# Shaping an antibody interface on BamE

The target is BamE from Desulfovibrio aminophilus, an assembly factor for outer membrane proteins. The site lies mostly on its β-strands and an adjoining loop, and the binder is an antibody Fv.

Target sequence: MLPAVSSPRGVRLGMSRDEAARLLGAPMLETPSRLYYGQTLKIPMDHESREHYSRLQPNFTDDDAWFYEERTIIVRLDKGRVSSFTLCRVTST

Starting antibody: VH: QVQLRESGPGLVKPSQTLSLTCTVSGDSIISDDILWNWIRQRPGRGLEWIGYILQGEFRKYNPSLRSRIAISLETAKNQLSLRLSSVSAADTAIYYCARGLLKEEDIPFHLSFDFWGQGTLVTVSS VL: DIQMTQSPSSLSASVGDRVTITCRASHNVIFNLNWYQQKPGKAPKLLIYAADNLQSGVPSRFSGSGSRTDFTLTISSLQPEDFAAYYCQQGRNPHWTFGQGTRLEIK

Here is the predicted structure of the unmutated complex.
């Protein structure tokens, strides 16, 4: 029996696909062994970052002063039960 | 080497159901990482995704066609199929099947269509 | 739905020219952007996957760049066999969507 491990929104090791989906909602993509959940966040640049990128880019404006963070949760399933989680963060400008 | 080949009738009458089969050779259609897709190209138009299926009855369909689409796997024959009901002249197109490869090399994932059939023209005409 | 807009819709160029084709997504697709070439009467062929990765067997004169919403396909030295239509396609979220296409004509 796998121990319960707290993770995003209370999903635990050993849960079924349906139990995990009830907690996380409909996945953006799913396969027999994986559920994918994603969100893109727009994060304003701090002062130092704005100064840095304004020097690198001609015509830098407030519309350019954002970082974009992709957050992805991958729920991996083994024999229909949650076996692991991966939290991925990718930041871009 | 993976090869895909579409087959089916070239002519379908309005209001009937268009039925196509894609035969896959050189690879199994049973995979966790492969989405088997139907894509069409209407005359003078670009490419339009119809839907995918992968093992375990996981499917998604283009919302604009969803009510008329059924895609299935026939694993014993290593084939996928498309049924598009209630066709009209607007459904005249070249129909492709395509392998959608789902990779996690750069997390989170990438989907690309790396193998395509040669396509089959379906004409809807009375 | 993620709408993909290509420009230009068509262009003419000479052998040896550097050609660029752009693709803009209505929503952030991060790096999940692919490029395809389609020659007359043929199925599309994958050129570039995940924004900037050259598919095996594709000549090195093809390259891709960009992220999020703005992407570019470049042919560094146009060859006669590059006469074709080119399509971008986002692979971030189902329903997978394609750009409207770009016809490249060789002078």
């Amino acid at each position: 029996m796998l121990p319960a491990v707290s993770s995003p929104r209370g999903v635990r090791l050993g849960m079924s696909r349906d139990e995990a989906a009830r907690l996380l909602g409909a996945p953006m993509l799913e396969t027999p062994s994986r559920l994918y959940y994603g969100q893109t966040l727009k994060i304003p640049m701090d002062h130092e970052s704005r100064e840095h990128y304004s020097r690198l880019q001609p015509n830098f404006t407030d519309d350019d002063a954002w970082f974009y963070e992709e957050r992805t949760i991958i729920v991996r399933l083994d024999k229909g039960r949650v076996s692991s989680f991966t939290l991925c963060r990718v930041t871009s400008t | 080497q993976v090869q895909l080949r579409e087959s089916g009738p070239g002519l379908v009458k309005p209001s009937q159901t268009l039925s196509l089969t894609c035969t896959v050779s050189g690879d199994s259609i049973i995979s966790d990482d492969i989405l088997w897709n139907w894509i069409r190209q209407r005359p003078g138009r670009g490419l339009e995704w119809i839907g995918y299926i992968l093992q375990g009855e996981f499917r998604k369909y283009n919302p604009s066609l969803r009510s008329r689409i059924a895609i299935s796997l026939e694993t014993a024959k290593n084939q996928l199929s498309l049924r598009l009901s209630s066709v009209s002249a607007a459904d005249t197109a070249i129909y492709y099947c395509a392998r959608g490869l789902l990779k996690e090399e750069d997390i989170p994932f990438h989907l690309s269509f790396d193998f395509w059939g040669q396509g089959t023209l379906v004409t809807v005409s009375s | 739905d993620i709408q993909m807009t290509q420009s230009p819709s068509s262009l003419s160029a000479s052998v040896g020219d550097r050609v660029t084709i752009t693709c803009r997504a209505s929503h952030n697709v991060i790096f999940n952007l692919n490029w395809y070439q389609q020659k007359p009467g043929k199925a599309p062929k994958l050129l570039i996957y995940a924004a900037d990765n050259l598919q095996s067997g594709v000549p090195s004169r093809f390259s891709g760049s960009g992220s999020r919403t703005d992407f570019t396909l470049t042919i560094s030295s146009l060859q006669p066999e590059d006469f074709a239509a080119y399509y971008c396609q986002q692979g971030r979220n189902p329903h997978w969507t394609f750009g409207q296409g770009t016809r490249l004509e060789i002078k």

Every structure and binding effect here is computed, so however plausible, none is a measurement. Antibody residues carry H: (heavy) or L: (light) and are numbered sequentially along each chain; unprefixed residues are the target's. Each mutant is compared with the parent sequence, the best design up to that point.

## CDR-H3 and the target's strands

What does H:Asp33→Met + H:Leu102→Ser + H:Glu104→Asn do in CDR-H1 and CDR-H3?

Prediction: The mutant scores far below the parent sequence, with no reliable docked structure. In the parent, both acids form salt bridges with Arg34, H:Glu104 also engages Arg76 and Tyr36, and H:Leu102 rests on Leu29 and Tyr36. Removing two charges and a hydrophobic contact together probably costs too much.

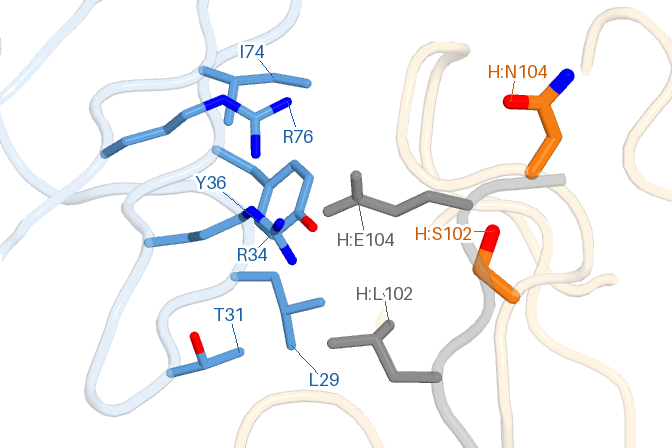
H:Glu104→Asn and H:Leu102→Ser near Leu29, Arg34, Tyr36 and Arg76, with old side chains gray, new ones orange and target residues blue. Dashes in these pictures mark polar contacts in a single prediction; a bond that most other predictions lack is treated as absent in the text.

How does H:Pro108→Arg + H:Leu111→Ile + L:Pro94→His fare in the two CDR3 loops?

Prediction: It is expected to help, and becomes the parent sequence. H:Arg108 trades proline's contact with Thr72 for a salt bridge to Glu70, and H:Ile111 reaches Leu29, where leucine has no steady hold. L:His94 makes no lasting contact. Charge pairing and added packing are plausible, inseparable contributors.

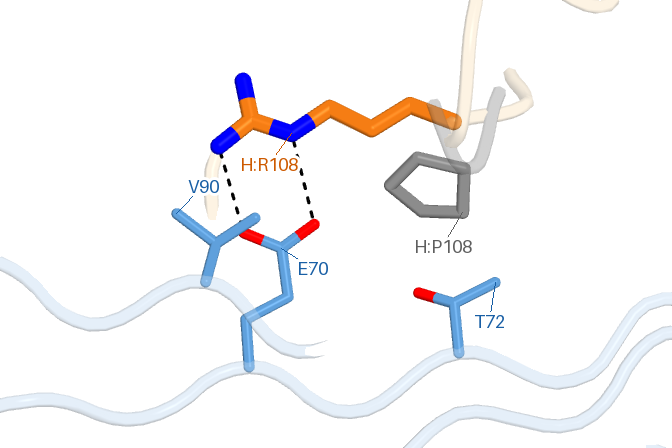
H:Pro108→Arg beside Glu70 and Thr72.

What about H:Leu102→Pro + L:Asn28→Arg, in CDR-H3 and CDR-L1?

Prediction: The pair is predicted to be severely damaging. L:Arg28 leaves asparagine's partner Thr40 for Tyr68, Ser92 and a salt bridge with Glu70. However, H:Pro102 only grazes Leu29 and Tyr36, and other contacts to Ser33, Thr40 and Tyr68 disappear. The new bridge apparently cannot repay these losses.

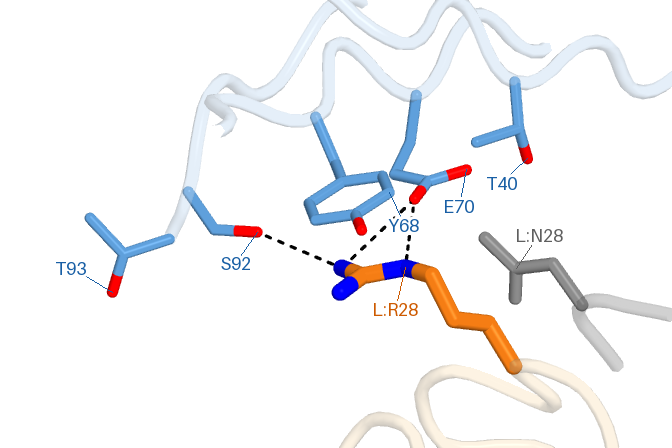
L:Asn28→Arg among Thr40, Tyr68, Glu70 and Ser92.

Where does H:Asp32→Thr + H:Leu102→Pro + H:Arg108→Lys lead?

Prediction: It scores far below the parent sequence, and no dependable complex emerges. Lysine keeps the charge that pairs with Glu70, but the Ser33 hydrogen bond from H:Asp32 and the packing of H:Leu102 are at risk. Proline, which constrains the backbone, is a suspect shared with the previous mutant.

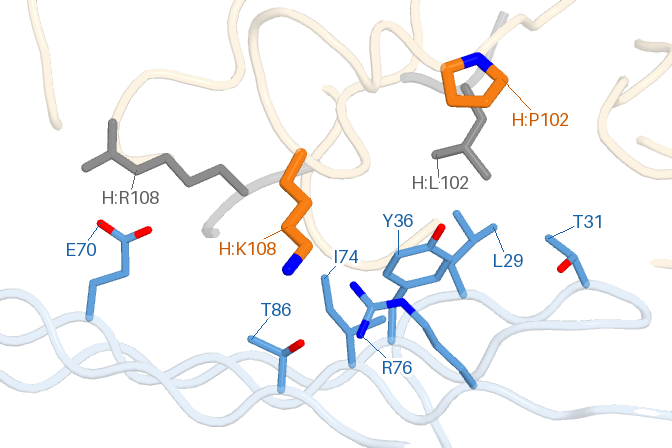
H:Arg108→Lys and H:Leu102→Pro laid onto the parent's pose, near Leu29, Tyr36 and Glu70.

What follows from H:Phe109→Pro + L:Asn93→Leu in the CDR3 loops?

Prediction: The change is predicted to be neutral, and the parent sequence stays. H:Pro109 keeps Tyr36 but loses phenylalanine's contacts with Met28 and Leu29, while neither residue at L:93 holds the target. H:Ile107 shifts from Cys88 to Thr86 and H:Arg108 adds packing against Glu70, which may compensate.

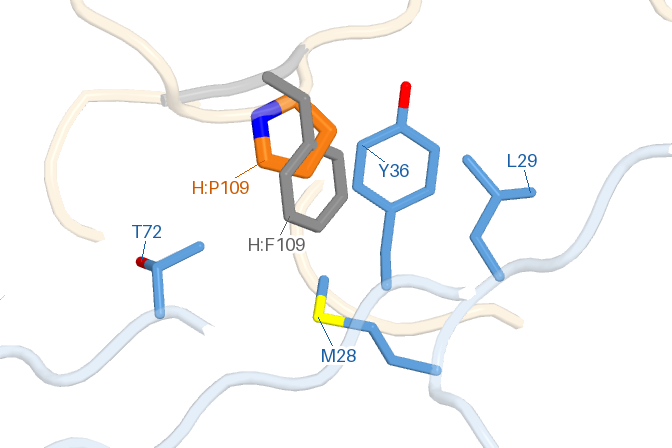
H:Phe109→Pro near Met28, Leu29 and Tyr36.

## The stretch from Met28 to Thr40

How does H:Leu35→His + H:Leu54→Tyr + L:Arg92→Ile perform across CDR-H1, CDR-H2 and CDR-L3?

Prediction: It is expected to hurt badly. H:Tyr54 still lies against Thr31 and Pro32, and L:Ile92 against Met28. Histidine loses leucine's faint touch on Leu29, H:Leu102 also leaves Leu29, and the light chain releases Thr40. These losses seem to outweigh gains that include a salt bridge from H:Lys60 to Glu30.

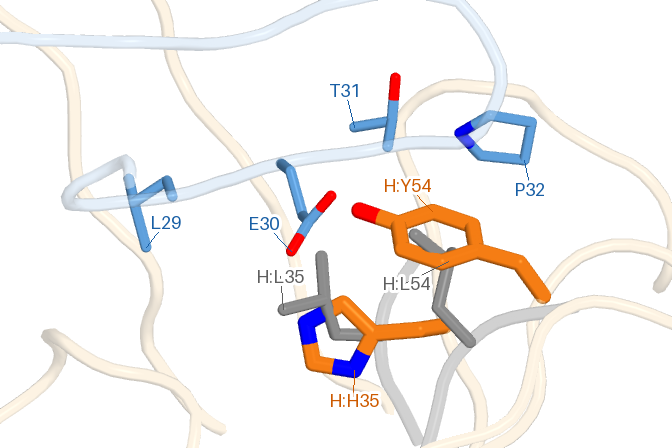
H:Leu54→Tyr and H:Leu35→His near Leu29, Thr31 and Pro32.

What happens with H:Asp32→Asn + H:Leu54→Arg, in CDR-H1 and CDR-H2?

Prediction: The pair is predicted to be strongly deleterious, leaving the binding mode uncertain. In the parent, H:Asp32 hydrogen-bonds to Ser33 and H:Leu54 covers Thr31 and Pro32. A long, charged arginine may suit that small, uncharged patch poorly, though the lost acid could also matter.

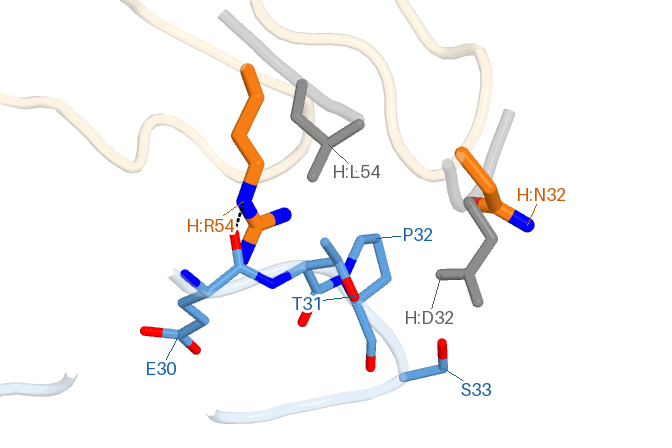
H:Leu54→Arg and H:Asp32→Asn beside Thr31, Pro32 and Ser33.

How does CDR-H3 take H:Arg108→Gly + H:Phe109→Met + H:Ile111→Val?

Prediction: This mutant scores below the parent sequence. Methionine preserves phenylalanine's contacts with Met28, Leu29 and Tyr36. Glycine gives up the Glu70 salt bridge, and the shorter valine hardly reaches Leu29, so these two are the likelier causes.

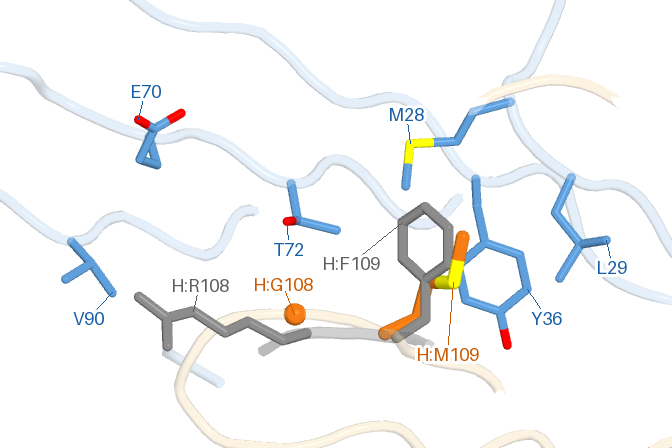
H:Phe109→Met and H:Arg108→Gly near Met28, Leu29, Tyr36 and Glu70.

What is the effect of H:Leu54→Tyr + H:Glu104→Asp, in CDR-H2 and CDR-H3?

Prediction: The mutant scores far below the parent sequence and finds no trustworthy pose. Aspartate keeps the charge but is one carbon shorter, perhaps too short to span Arg34, Arg76 and Tyr36 as glutamate does. Tyrosine, replacing leucine over Thr31 and Pro32, appears in another heavy loss and may share the blame.

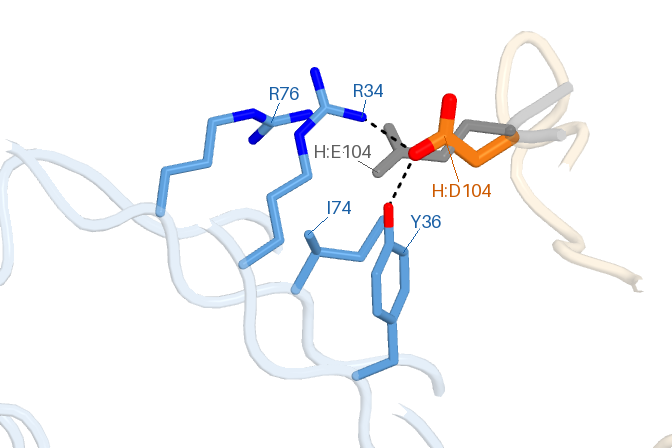
H:Glu104→Asp among Arg34, Tyr36, Ile74 and Arg76.

What comes of H:Tyr52→Phe + L:Asn28→Asp, in CDR-H2 and CDR-L1?

Prediction: These substitutions are predicted to be very damaging. Phenylalanine meets Leu29 as tyrosine does, and aspartate loosens asparagine's contact with Thr40. Such small contact changes do not explain so large a drop.

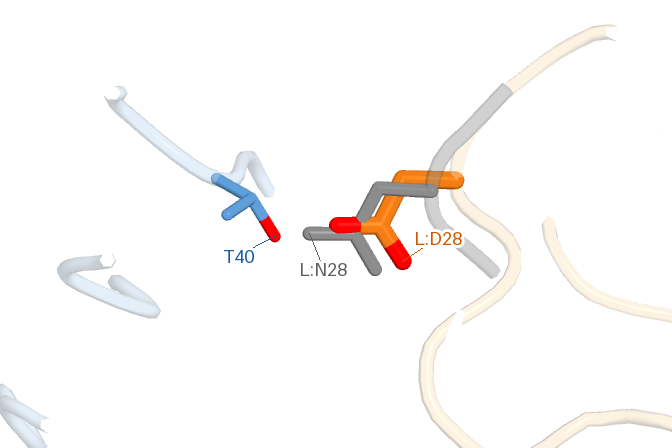
L:Asn28→Asp next to Thr40.

## The nonpolar contacts, from Met28 to Cys88

What does H:Leu102→Ile + H:Ile107→Leu do within CDR-H3?

Prediction: The swap is predicted to be beneficial and becomes the parent sequence. H:Ile102 retains Leu29 and Tyr36, while H:Leu107 adds Thr86 to the existing Cys88 contact. H:Glu104 gains packing on Arg34 and Ile74, and H:Phe109 on Thr72, although H:Asp32 loses its Ser33 hydrogen bond. Changing the branching while keeping size and hydrophobicity may seat the loop more snugly.

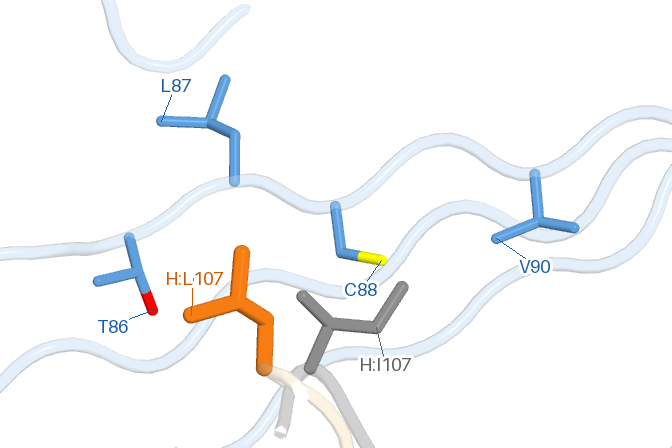
H:Ile107→Leu beside Thr86 and Cys88.

How does H:Leu35→Phe + L:Arg92→Asn fare in CDR-H1 and CDR-L3?

Prediction: It is expected to hurt. H:Leu35 now packs against Leu29, which phenylalanine merely brushes, and H:Ile111 loses Leu29 too. Asparagine lacks the reach that lets arginine lie along Met28 and Gly38. Thinner coverage here probably outweighs new contacts from L:Trp96 to Met28 and H:Phe109 to Tyr37.

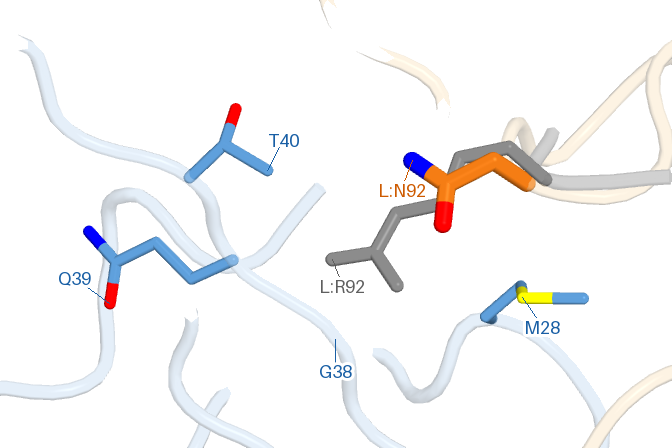
L:Arg92→Asn near Met28 and Gly38.

What about H:Leu54→Ala + H:Phe58→Trp + H:Phe109→Arg, in CDR-H2 and CDR-H3?

Prediction: The trio is predicted to be highly deleterious, with no convincing placement on the target. In the parent, H:Phe58 spans Arg17, Glu30, Thr31 and Pro32, sharing the last two with H:Leu54, while H:Phe109 covers Met28, Tyr36 and Thr72. Shrinking, enlarging and charging these nonpolar side chains, respectively, could disturb both patches.

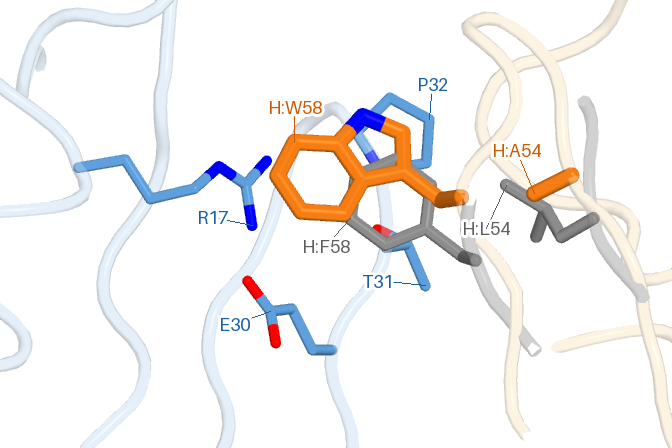
H:Phe58→Trp and H:Leu54→Ala near Arg17, Glu30, Thr31 and Pro32.

How does CDR-H3 respond to H:Leu107→Ala + H:Phe109→Gln?

Prediction: The mutant scores below the parent sequence. Alanine still touches Thr86 and Cys88 and adds a backbone hydrogen bond to Thr72, while glutamine keeps only Tyr36 of phenylalanine's three partners. The pair likely buries less nonpolar surface, which a restored bond from H:Asp32 to Ser33 does not offset.

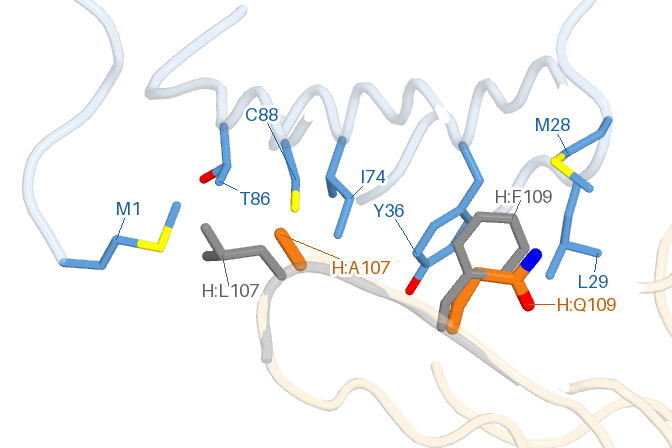
H:Leu107→Ala and H:Phe109→Gln near Met28, Tyr36, Thr86 and Cys88.

What results from H:Asp32→Ser + H:Phe58→Tyr + H:Arg108→His, across the heavy-chain CDRs?

Prediction: The combination is predicted to be damaging. Serine packs against Pro32, which aspartate only skims, and tyrosine keeps all of phenylalanine's partners. Histidine, shorter and mostly uncharged, abandons the Glu70 salt bridge for Cys88. That loss is a plausible cause, alongside lost contacts from H:Leu54 to Pro32 and from the light chain to Thr40.

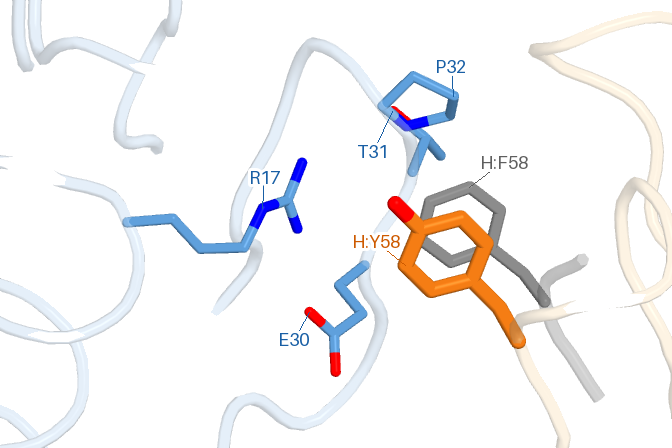
H:Phe58→Tyr against Arg17, Glu30, Thr31 and Pro32.

## The whole interface

The best design carries H:Leu102→Ile + H:Ile107→Leu + H:Pro108→Arg + H:Leu111→Ile + L:Pro94→His. It scores far above the starting antibody, with a confidently modelled interface.

Final antibody: VH: QVQLRESGPGLVKPSQTLSLTCTVSGDSIISDDILWNWIRQRPGRGLEWIGYILQGEFRKYNPSLRSRIAISLETAKNQLSLRLSSVSAADTAIYYCARGLIKEEDLRFHISFDFWGQGTLVTVSS VL: DIQMTQSPSSLSASVGDRVTITCRASHNVIFNLNWYQQKPGKAPKLLIYAADNLQSGVPSRFSGSGSRTDFTLTISSLQPEDFAAYYCQQGRNHHWTFGQGTRLEIK

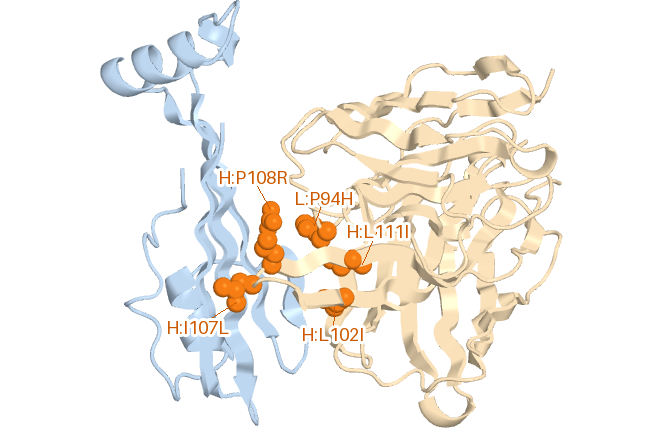
The final complex, with the target pale blue, the antibody pale orange and side chains that differ from the start as orange spheres.

Because substitutions always come in groups, preferences at single positions are inferences. The predictions favor a CDR-H3 with two charged anchors: glutamate at H:104 for Arg34, Arg76 and Tyr36, and arginine at H:108 for Glu70. Around them they favor aliphatic packing, with isoleucine at H:102 and H:111 against Leu29 and leucine at H:107 over Thr86 and Cys88. Phenylalanine suits H:109, although proline is tolerated in one mutant.

Elsewhere, they favor keeping H:Leu35 and H:Tyr52 on Leu29, H:Leu54 and H:Phe58 over Thr31 and Pro32, L:Asn28 on Thr40, and L:Arg92 along Met28. They argue against shortening either anchor, proline or serine at H:102, polar residues at H:109, marked size changes at H:54, and trading established packing for a new salt bridge.